# Side-chain replacements in a minibinder against a Paraprevotella DUF1573 protein

The target was a DUF1573 domain-containing protein from Paraprevotella, possibly a single domain of it, with this sequence: MKALKIILLAGLYTILPGCNNTNPPHTVMDKGENATDTTTTSLQWETQRYDFGTVDKARIKNVRFDIGMKNLGDKPIAIQKVDVSCGCMKAEFAPEPILPSQDSKLSVNINTGNLSGQFSKVLFVTSTASKEPQLIRIVGRITE

The site comprised an extended stretch toward the target's N-terminus, together with strands and loops from later in its chain. The starting binder had 64 residues: SDEEIIEEFKDYIQNEVKKNVKKSDEGKLKAYRLKVEKDGKIYKFKVYVVLSDGEYTFLIYFEN

Backbone model:
Amino acid sequence: MKALKIILLAGLYTILPGCNNTNPPHTVMDKGENATDTTTTSLQWETQRYDFGTVDKARIKNVRFDIGMKNLGDKPIAIQKVDVSCGCMKAEFAPEPILPSQDSKLSVNINTGNLSGQFSKVLFVTSTASKEPQLIRIVGRITE
Amino acid sequence: SDEEIIEEFKDYIQNEVKKNVKKSDEGKLKAYRLKVEKDGKIYKFKVYVVLSDGEYTFLIYFEN
Repeated sequence: MKALKIILLAGLYTILPGCNNTNPPHTVMDKGENATDTTTTSLQWETQRYDFGTVDKARIKNVRFDIGMKNLGDKPIAIQKVDVSCGCMKAEFAPEPILPSQDSKLSVNINTGNLSGQFSKVLFVTSTASKEPQLIRIVGRITE
Repeated sequence: SDEEIIEEFKDYIQNEVKKNVKKSDEGKLKAYRLKVEKDGKIYKFKVYVVLSDGEYTFLIYFEN
């Protein structure tokens, strides 16, 4: 089944008895779960908070660094995708599965051109090691 | 396609989820399941969100 083109406006939604009009859209949402996996057992990151420090953008146009990871499990792990929260940031990973006890890395590039001040962005890493994505925070400061 | 459905509902979903995310959730990855009913159809989404340094970041899946 594919999408209907539906335009939903942010508005007052009600689920009160007797207020069920057939036209108003409504949403049922669970109360949310903490999906933070601070104990991911099979894919272990060197850090899940990387601080690249202070960078002068007059001299450094691209901040580049690697974040290491290790497969502590007994099955191959494939990184499936990395979602970034900023168009200024790209993340790359080896497409091959990471074998048990093998190391790999996530290579991050941040273009500094339109940045200044505090930098705080996130990566979502989806892999075969976990149902939930793993969260990696990237922090630093860009000076002029 | 799934991307078109997500894009159609994206702003609505983000606004609804933001209402539920508390400041005490800062730094935590939260996961929500949403059912959005429109014109007799139900659309199901899985939404991940983190509030970090005053900014919300979302990852949205369509799961019909």

All structures and binding outcomes here came from computed models of the complex, not from measurements. Each mutant was built from and compared with the best design so far, called the reference. Target residues are labelled as such, and all others are the binder's.

Mutant 1 changed Glu8 to Phe, Asp11 to Glu and Leu29 to Phe. On the helix, Glu8 grazed target Ile7 and Asp11 had no steady partner. Loop residue Leu29 lay against target Ala35, Thr36, Phe124 and Pro133, making backbone hydrogen bonds to the first two. Predicted binding with these replacements worsened greatly. No reliable pose emerged, so contacts could not explain why.

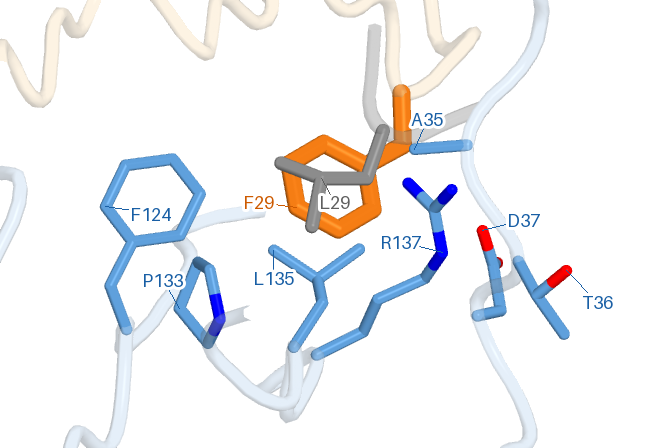
Leu29 to Phe near target Ala35, Phe124 and Pro133, with the old side chain gray, the new one orange and target residues blue. Dashes in these pictures mark polar contacts in a single prediction; only those that persist from model to model count as bonds in the text.

Mutant 2 changed Phe9 to Met, Tyr32 to Gln and Glu55 to Asp. Helical Phe9 touched target Leu8, first-strand Tyr32 covered target Met29, Lys31 and Gly32, and third-strand Glu55 formed a salt bridge with target Lys121. When introduced, these replacements severely impaired modelled binding. The binder could not be placed confidently, perhaps because it lost aromatic packing or the longer acid's reach.

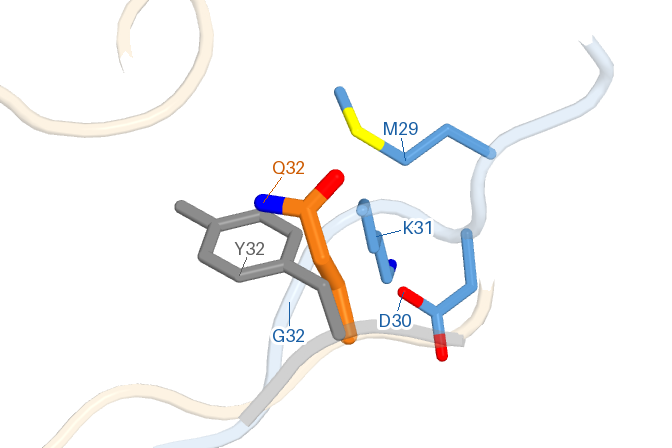
Tyr32 to Gln, overlaid on the reference pose, near target Met29, Lys31 and Gly32.

Mutant 3 changed Glu8 to Asp, Leu29 to Tyr and Glu55 to Ala, positions beside target Ile7, Phe124 and Lys121 respectively. The short version: likely much worse binding. The pose was uncertain. Alanine could not keep the salt bridge, but its share of the loss was unknown.

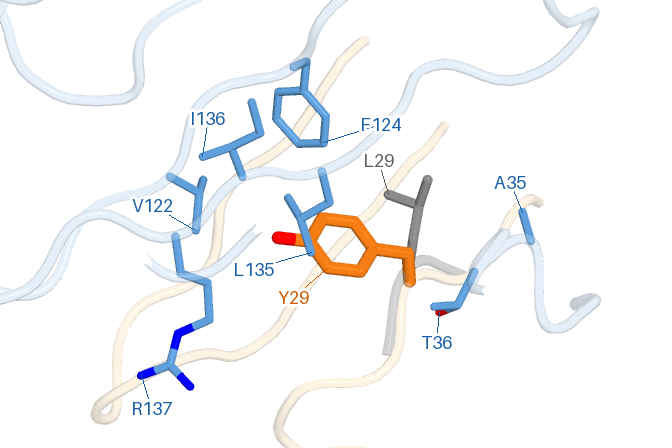
Leu29 to Tyr, overlaid on the reference pose, near target Ala35, Phe124 and Leu135.

Mutant 4 changed Thr57 to Ala on the third strand, where threonine met target Ser85, Val122 and Phe124. Following this replacement, predicted binding was enhanced. Alanine kept only the valine and phenylalanine contacts, suggesting that this hydrophobic patch suited a small side chain without a hydroxyl. This became the reference.

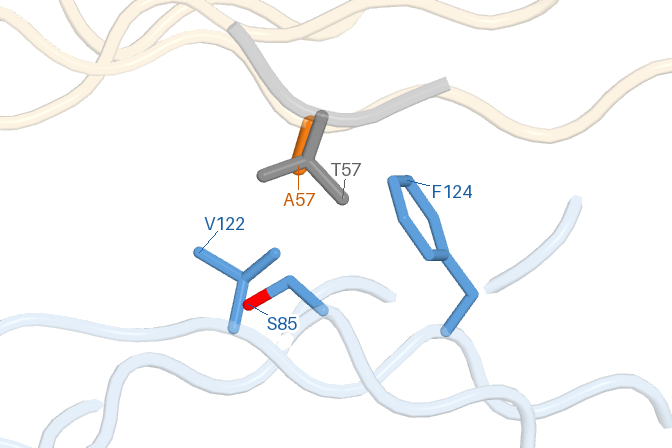
Thr57 to Ala beside target Ser85, Val122 and Phe124.

Mutant 5 changed Tyr32 to Phe, Val50 to Pro and Glu55 to Met. Second-strand Val50 rested on target Val122 and Leu135, while the other two engaged target Met29 and Lys121. In the screen, the combination was predicted to weaken binding greatly. No dependable pose resulted. Proline, lacking an amide hydrogen, may have disrupted the sheet, though the salt bridge was also removed.

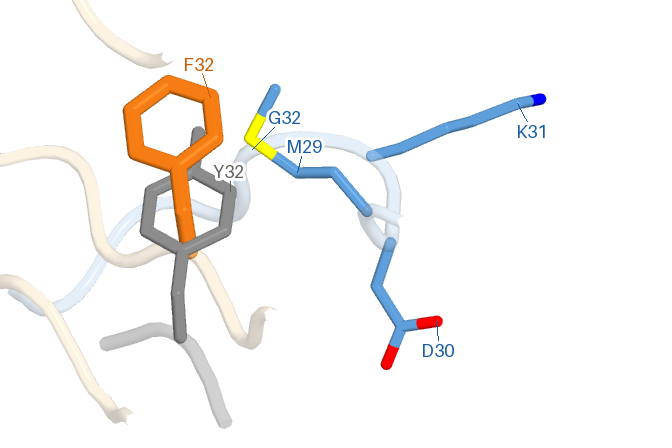
Tyr32 to Phe beside target Met29, Lys31 and Gly32.

Mutant 6 changed Asn20 to Lys, Leu29 to Phe and Ser52 to Glu. Helical Asn20 touched target Met29, Leu29 reached target Phe124 and Pro133, and second-strand Ser52 hydrogen-bonded to target Arg137. Predicted binding with these replacements roughly held, and the reference stayed. Lys20 kept its contact, Phe29 traded target Pro133 for target Leu135, and Glu52 formed a salt bridge with the arginine. Lost hydrogen bonds to target Thr36 and Ser120 may have offset any gain.

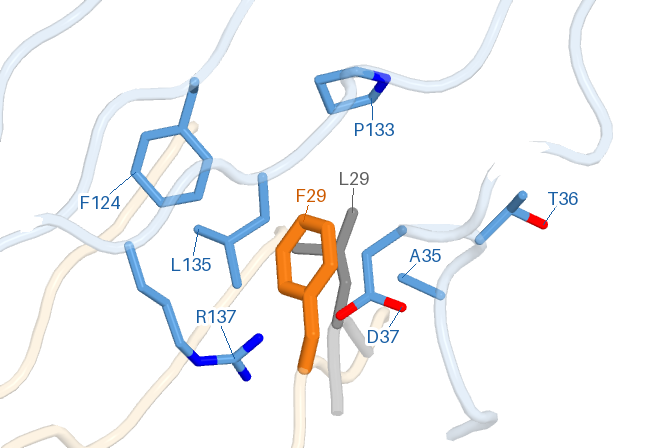
Leu29 to Phe among target Ala35, Phe124 and Leu135.

Mutant 7 changed Asn15 to Glu, at a helix position without steady target contact. Once introduced, it had little effect on computed binding and was not kept. Glutamate found no partner either, which probably explained the indifference.

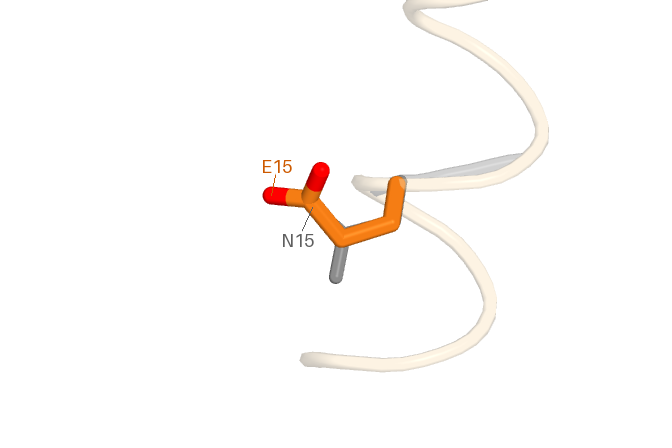
Asn15 to Glu, with no target residue near enough to draw.

Mutant 8 changed Leu29 to His, Ser52 to Asp and Glu55 to Asp, whose partners included target Phe124, Arg137 and Lys121 respectively. In short, binding was expected to be far worse. There was no trustworthy pose. Histidine may have been too polar for its patch, or the aspartates too short to pair well.

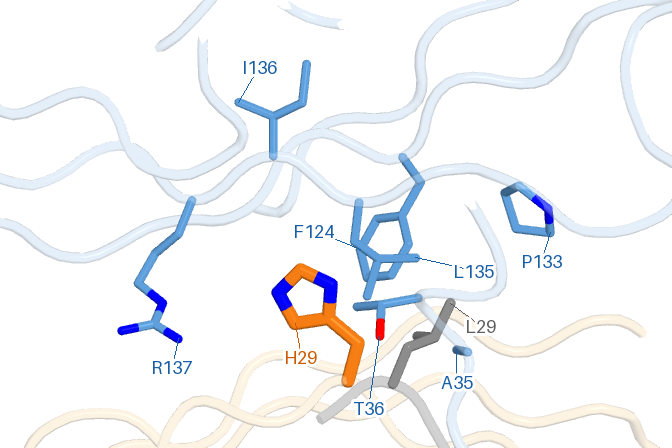
Leu29 to His near target Phe124, Pro133 and Leu135.

Mutant 9 changed Lys30 to Tyr, Tyr32 to Ser, Glu37 to Ser and Ala57 to Tyr. Along the first strand, Lys30 touched target Glu33 and Asn34, Tyr32 covered target Met29, and Glu37 paired backbones with target His26. Ala57 faced target Val122 and Phe124. Following these replacements, predicted binding was sharply reduced. Tyr30 and Ser37 kept the old contacts and Tyr57 added some, but Ser32 only skimmed the target and neighboring contacts disappeared. Losing the ring at position 32 was a plausible cause, as was crowding at 57.

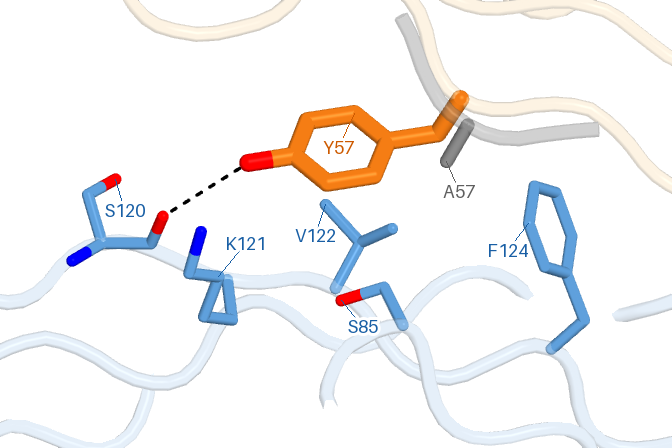
Ala57 to Tyr beside target Ser120, Val122 and Phe124.

Mutant 10 changed Asn20 to Arg, Lys30 to Ile, Lys38 to Tyr and Tyr61 to Arg. Asn20 touched target Met29, Lys30 met target Glu33 and Asn34, first-strand Lys38 grazed target Asn23 and Pro25, and third-strand Tyr61 leaned on target Lys81. The set was predicted to strengthen binding and became the reference. Arg20 hydrogen-bonded to the backbone of target Met29 and Asp30, and Arg61 to target Thr126 and the backbone of target Lys131. Ile30 lay against target Gly32 and Asn34, and Tyr38 against target Leu4 and Pro25. The arginines' long reach as hydrogen-bond donors may have helped, although no replacement was isolated.

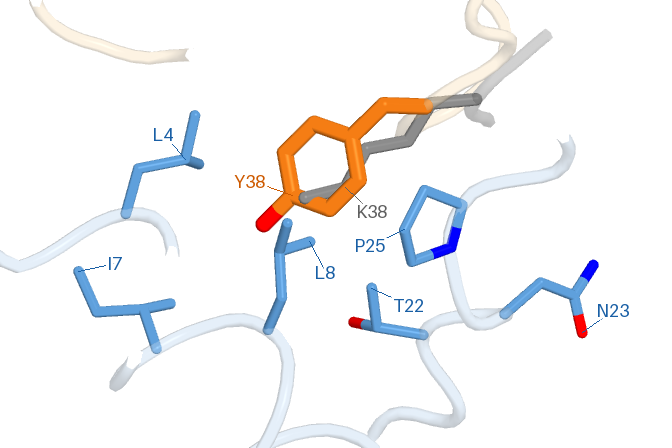
Lys38 to Tyr near target Leu4, Asn23 and Pro25.

Mutant 11 changed Tyr12 to Ala, Tyr48 to Leu and Phe58 to Ile. Helical Tyr12 hydrogen-bonded to target Thr27 and second-strand Tyr48 to target Glu132, while also covering target Pro25 and Pro133 respectively. Phe58 brushed target Phe124. Modelled binding with this trio worsened greatly. The pose shifted and both hydrogen bonds vanished, though Leu48 still touched its proline. The tyrosines had probably helped position the binder.

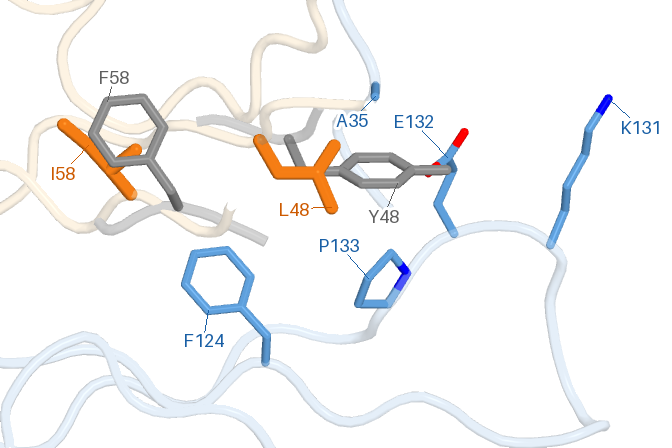
Tyr48 to Leu and Phe58 to Ile, with target Phe124, Glu132 and Pro133.

Mutant 12 changed Asn15 to Phe, where asparagine still lacked a steady partner. When introduced, it left predicted binding about the same and was dropped. The ring made no lasting contact, suggesting that this position lay outside the interface.

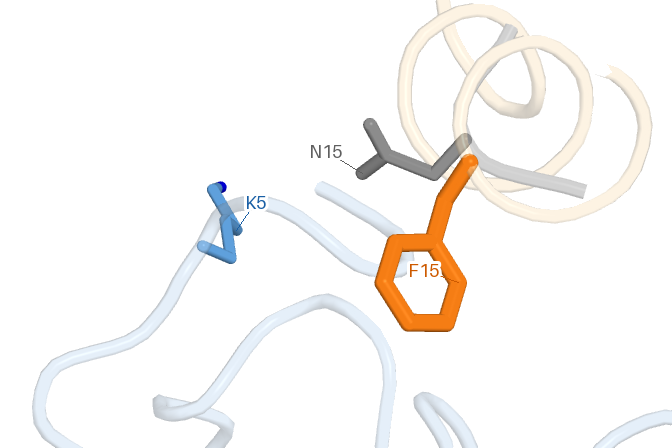
Asn15 to Phe near target Lys5.

Mutant 13 changed Glu8 to Gln, Asp53 to Ala and Leu59 to His. Glu8 had no steady partner, loop residue Asp53 hydrogen-bonded to target Ser120, and third-strand Leu59 touched target Asp83, Phe124 and Pro133. The prediction in brief: much worse binding. His59 gained a hydrogen bond to target Asp83, but Ala53 lost its own and Leu29 released target Thr36. Those losses, or a polar ring on a hydrophobic surface, may have outweighed the gain.

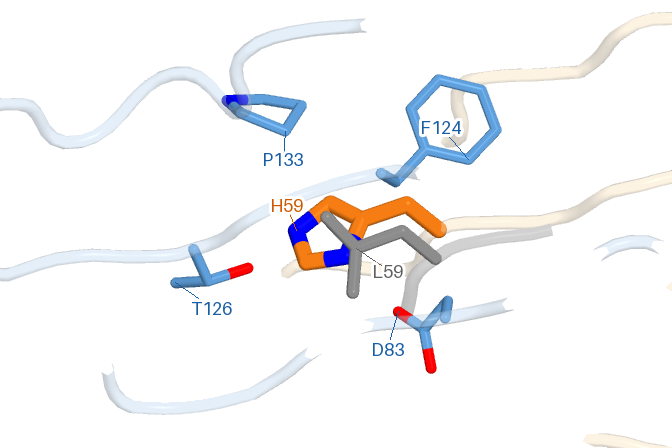
Leu59 to His beside target Asp83, Phe124 and Pro133.

Mutant 14 changed Arg61 to Phe, where arginine hydrogen-bonded to target Thr126 and Lys131. Following this replacement, computed binding was greatly reduced. Phenylalanine made no steady contact, and Lys46 lost its salt bridge to target Glu132. As a lone replacement, it implied that arginine's hydrogen bonds mattered here.

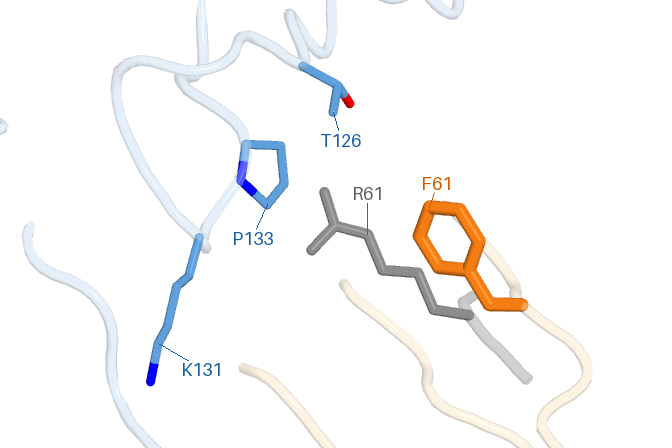
Arg61 to Phe near target Thr126, Lys131 and Pro133.

Mutant 15 changed Glu8 to Phe, Leu29 to Phe and Ser52 to Glu. Glu8 was unengaged, Leu29 touched target Ala35, Thr36 and Phe124, and Ser52 hydrogen-bonded to target Arg137. In the screen, these were predicted to strengthen binding, and the mutant became the reference. Phe8 stayed unengaged, Phe29 gave up hydrogen bonding to target Thr36 but reached target Pro133 and Leu135, and Glu52 formed a salt bridge with the arginine. Broader packing and charge pairing probably helped. Context evidently mattered, since mutants 1 and 6 each carried two of these replacements without benefit.

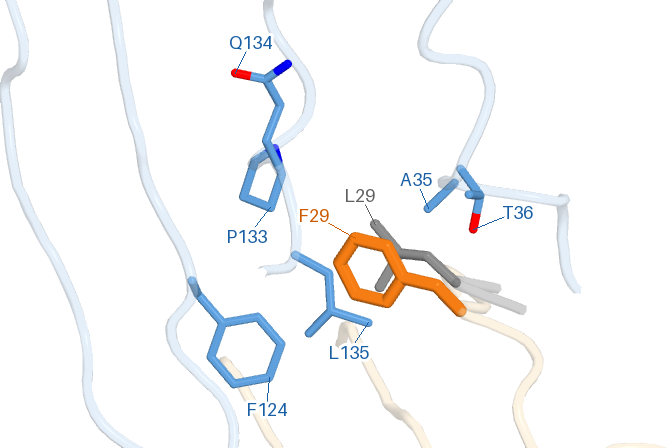
Leu29 to Phe among target Phe124, Pro133 and Leu135.

Mutant 16 changed Phe8 to Trp, at a helix position lacking steady contact. Predicted binding with tryptophan held about level, and the reference stayed. The larger ring also found no partner, which likely explained the result, although Phe29 slipped off target Thr36.

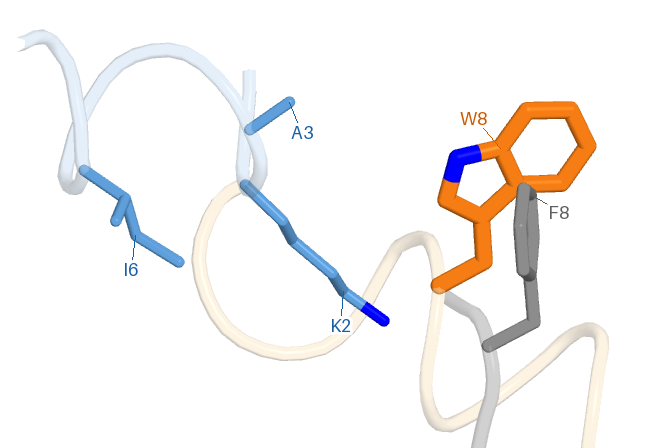
Phe8 to Trp near target Lys2, Ala3 and Ile6.

Mutant 17 changed Tyr12 to Arg, Tyr32 to Phe and Phe58 to Arg. Tyr12 hydrogen-bonded to target Thr27, Tyr32 covered target Met29, Lys31 and Gly32, and Phe58 grazed target Phe124. When introduced, these severely impaired predicted binding. The pose shifted, Arg12 moved onto target Leu4 and Ile6, and Phe32 and Arg58 made only glancing contact. The grip on the target's extended stretch had apparently loosened.

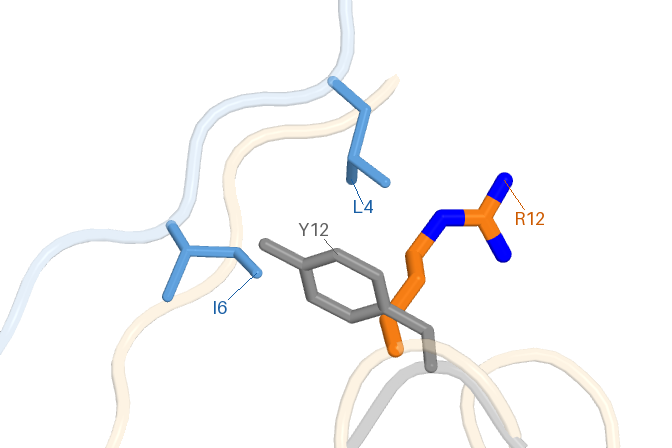
Tyr12 to Arg near target Leu4 and Ile6, with the old binder overlaid on the new pose.

The best design overall was mutant 15, predicted to bind far better than the start, with a confidently modelled interface. It carried forward Phe8, Arg20, Phe29, Ile30, Tyr38, Glu52, Ala57 and Arg61: SDEEIIEFFKDYIQNEVKKRVKKSDEGKFIAYRLKVEYDGKIYKFKVYVVLEDGEYAFLIRFEN

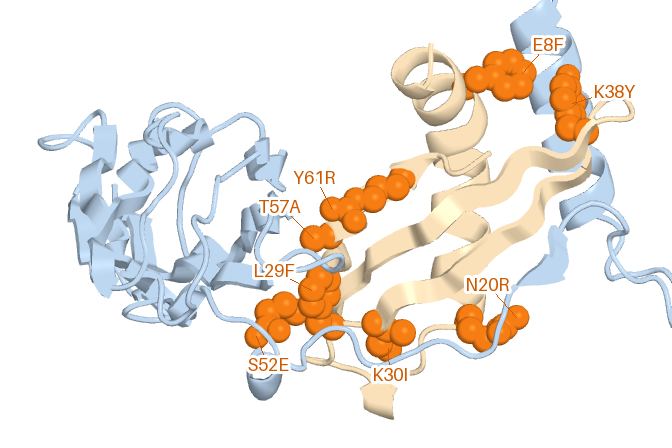
The final complex, with the target pale blue, the binder pale orange and side chains that differ from the start as orange spheres.

The predictions favored a binder whose backbone, from positions 29 to 37, paired with target His26 through Ala35, supported by Tyr12, Arg20, Tyr32 and Leu34. Against the hydrophobic patch of target Val122, Phe124, Pro133 and Leu135, they favored a small alanine at binder position 57 and nonpolar side chains at 29, 50 and 59. Around that patch they favored matched polar partners: Arg61 for target Thr126 and Lys131, Tyr48 and Lys46 for target Glu132, Glu52 for target Arg137, Asp53 for target Ser120, and Glu55 for target Lys121. Binder positions 8 and 15 appeared tolerant.

The clearest thing to avoid was phenylalanine in place of Arg61. The predictions also disfavored every mutant that replaced Tyr12, Tyr32 or Glu55, or put proline at 50 or a polar ring at 29 or 59, though each of those came with other replacements.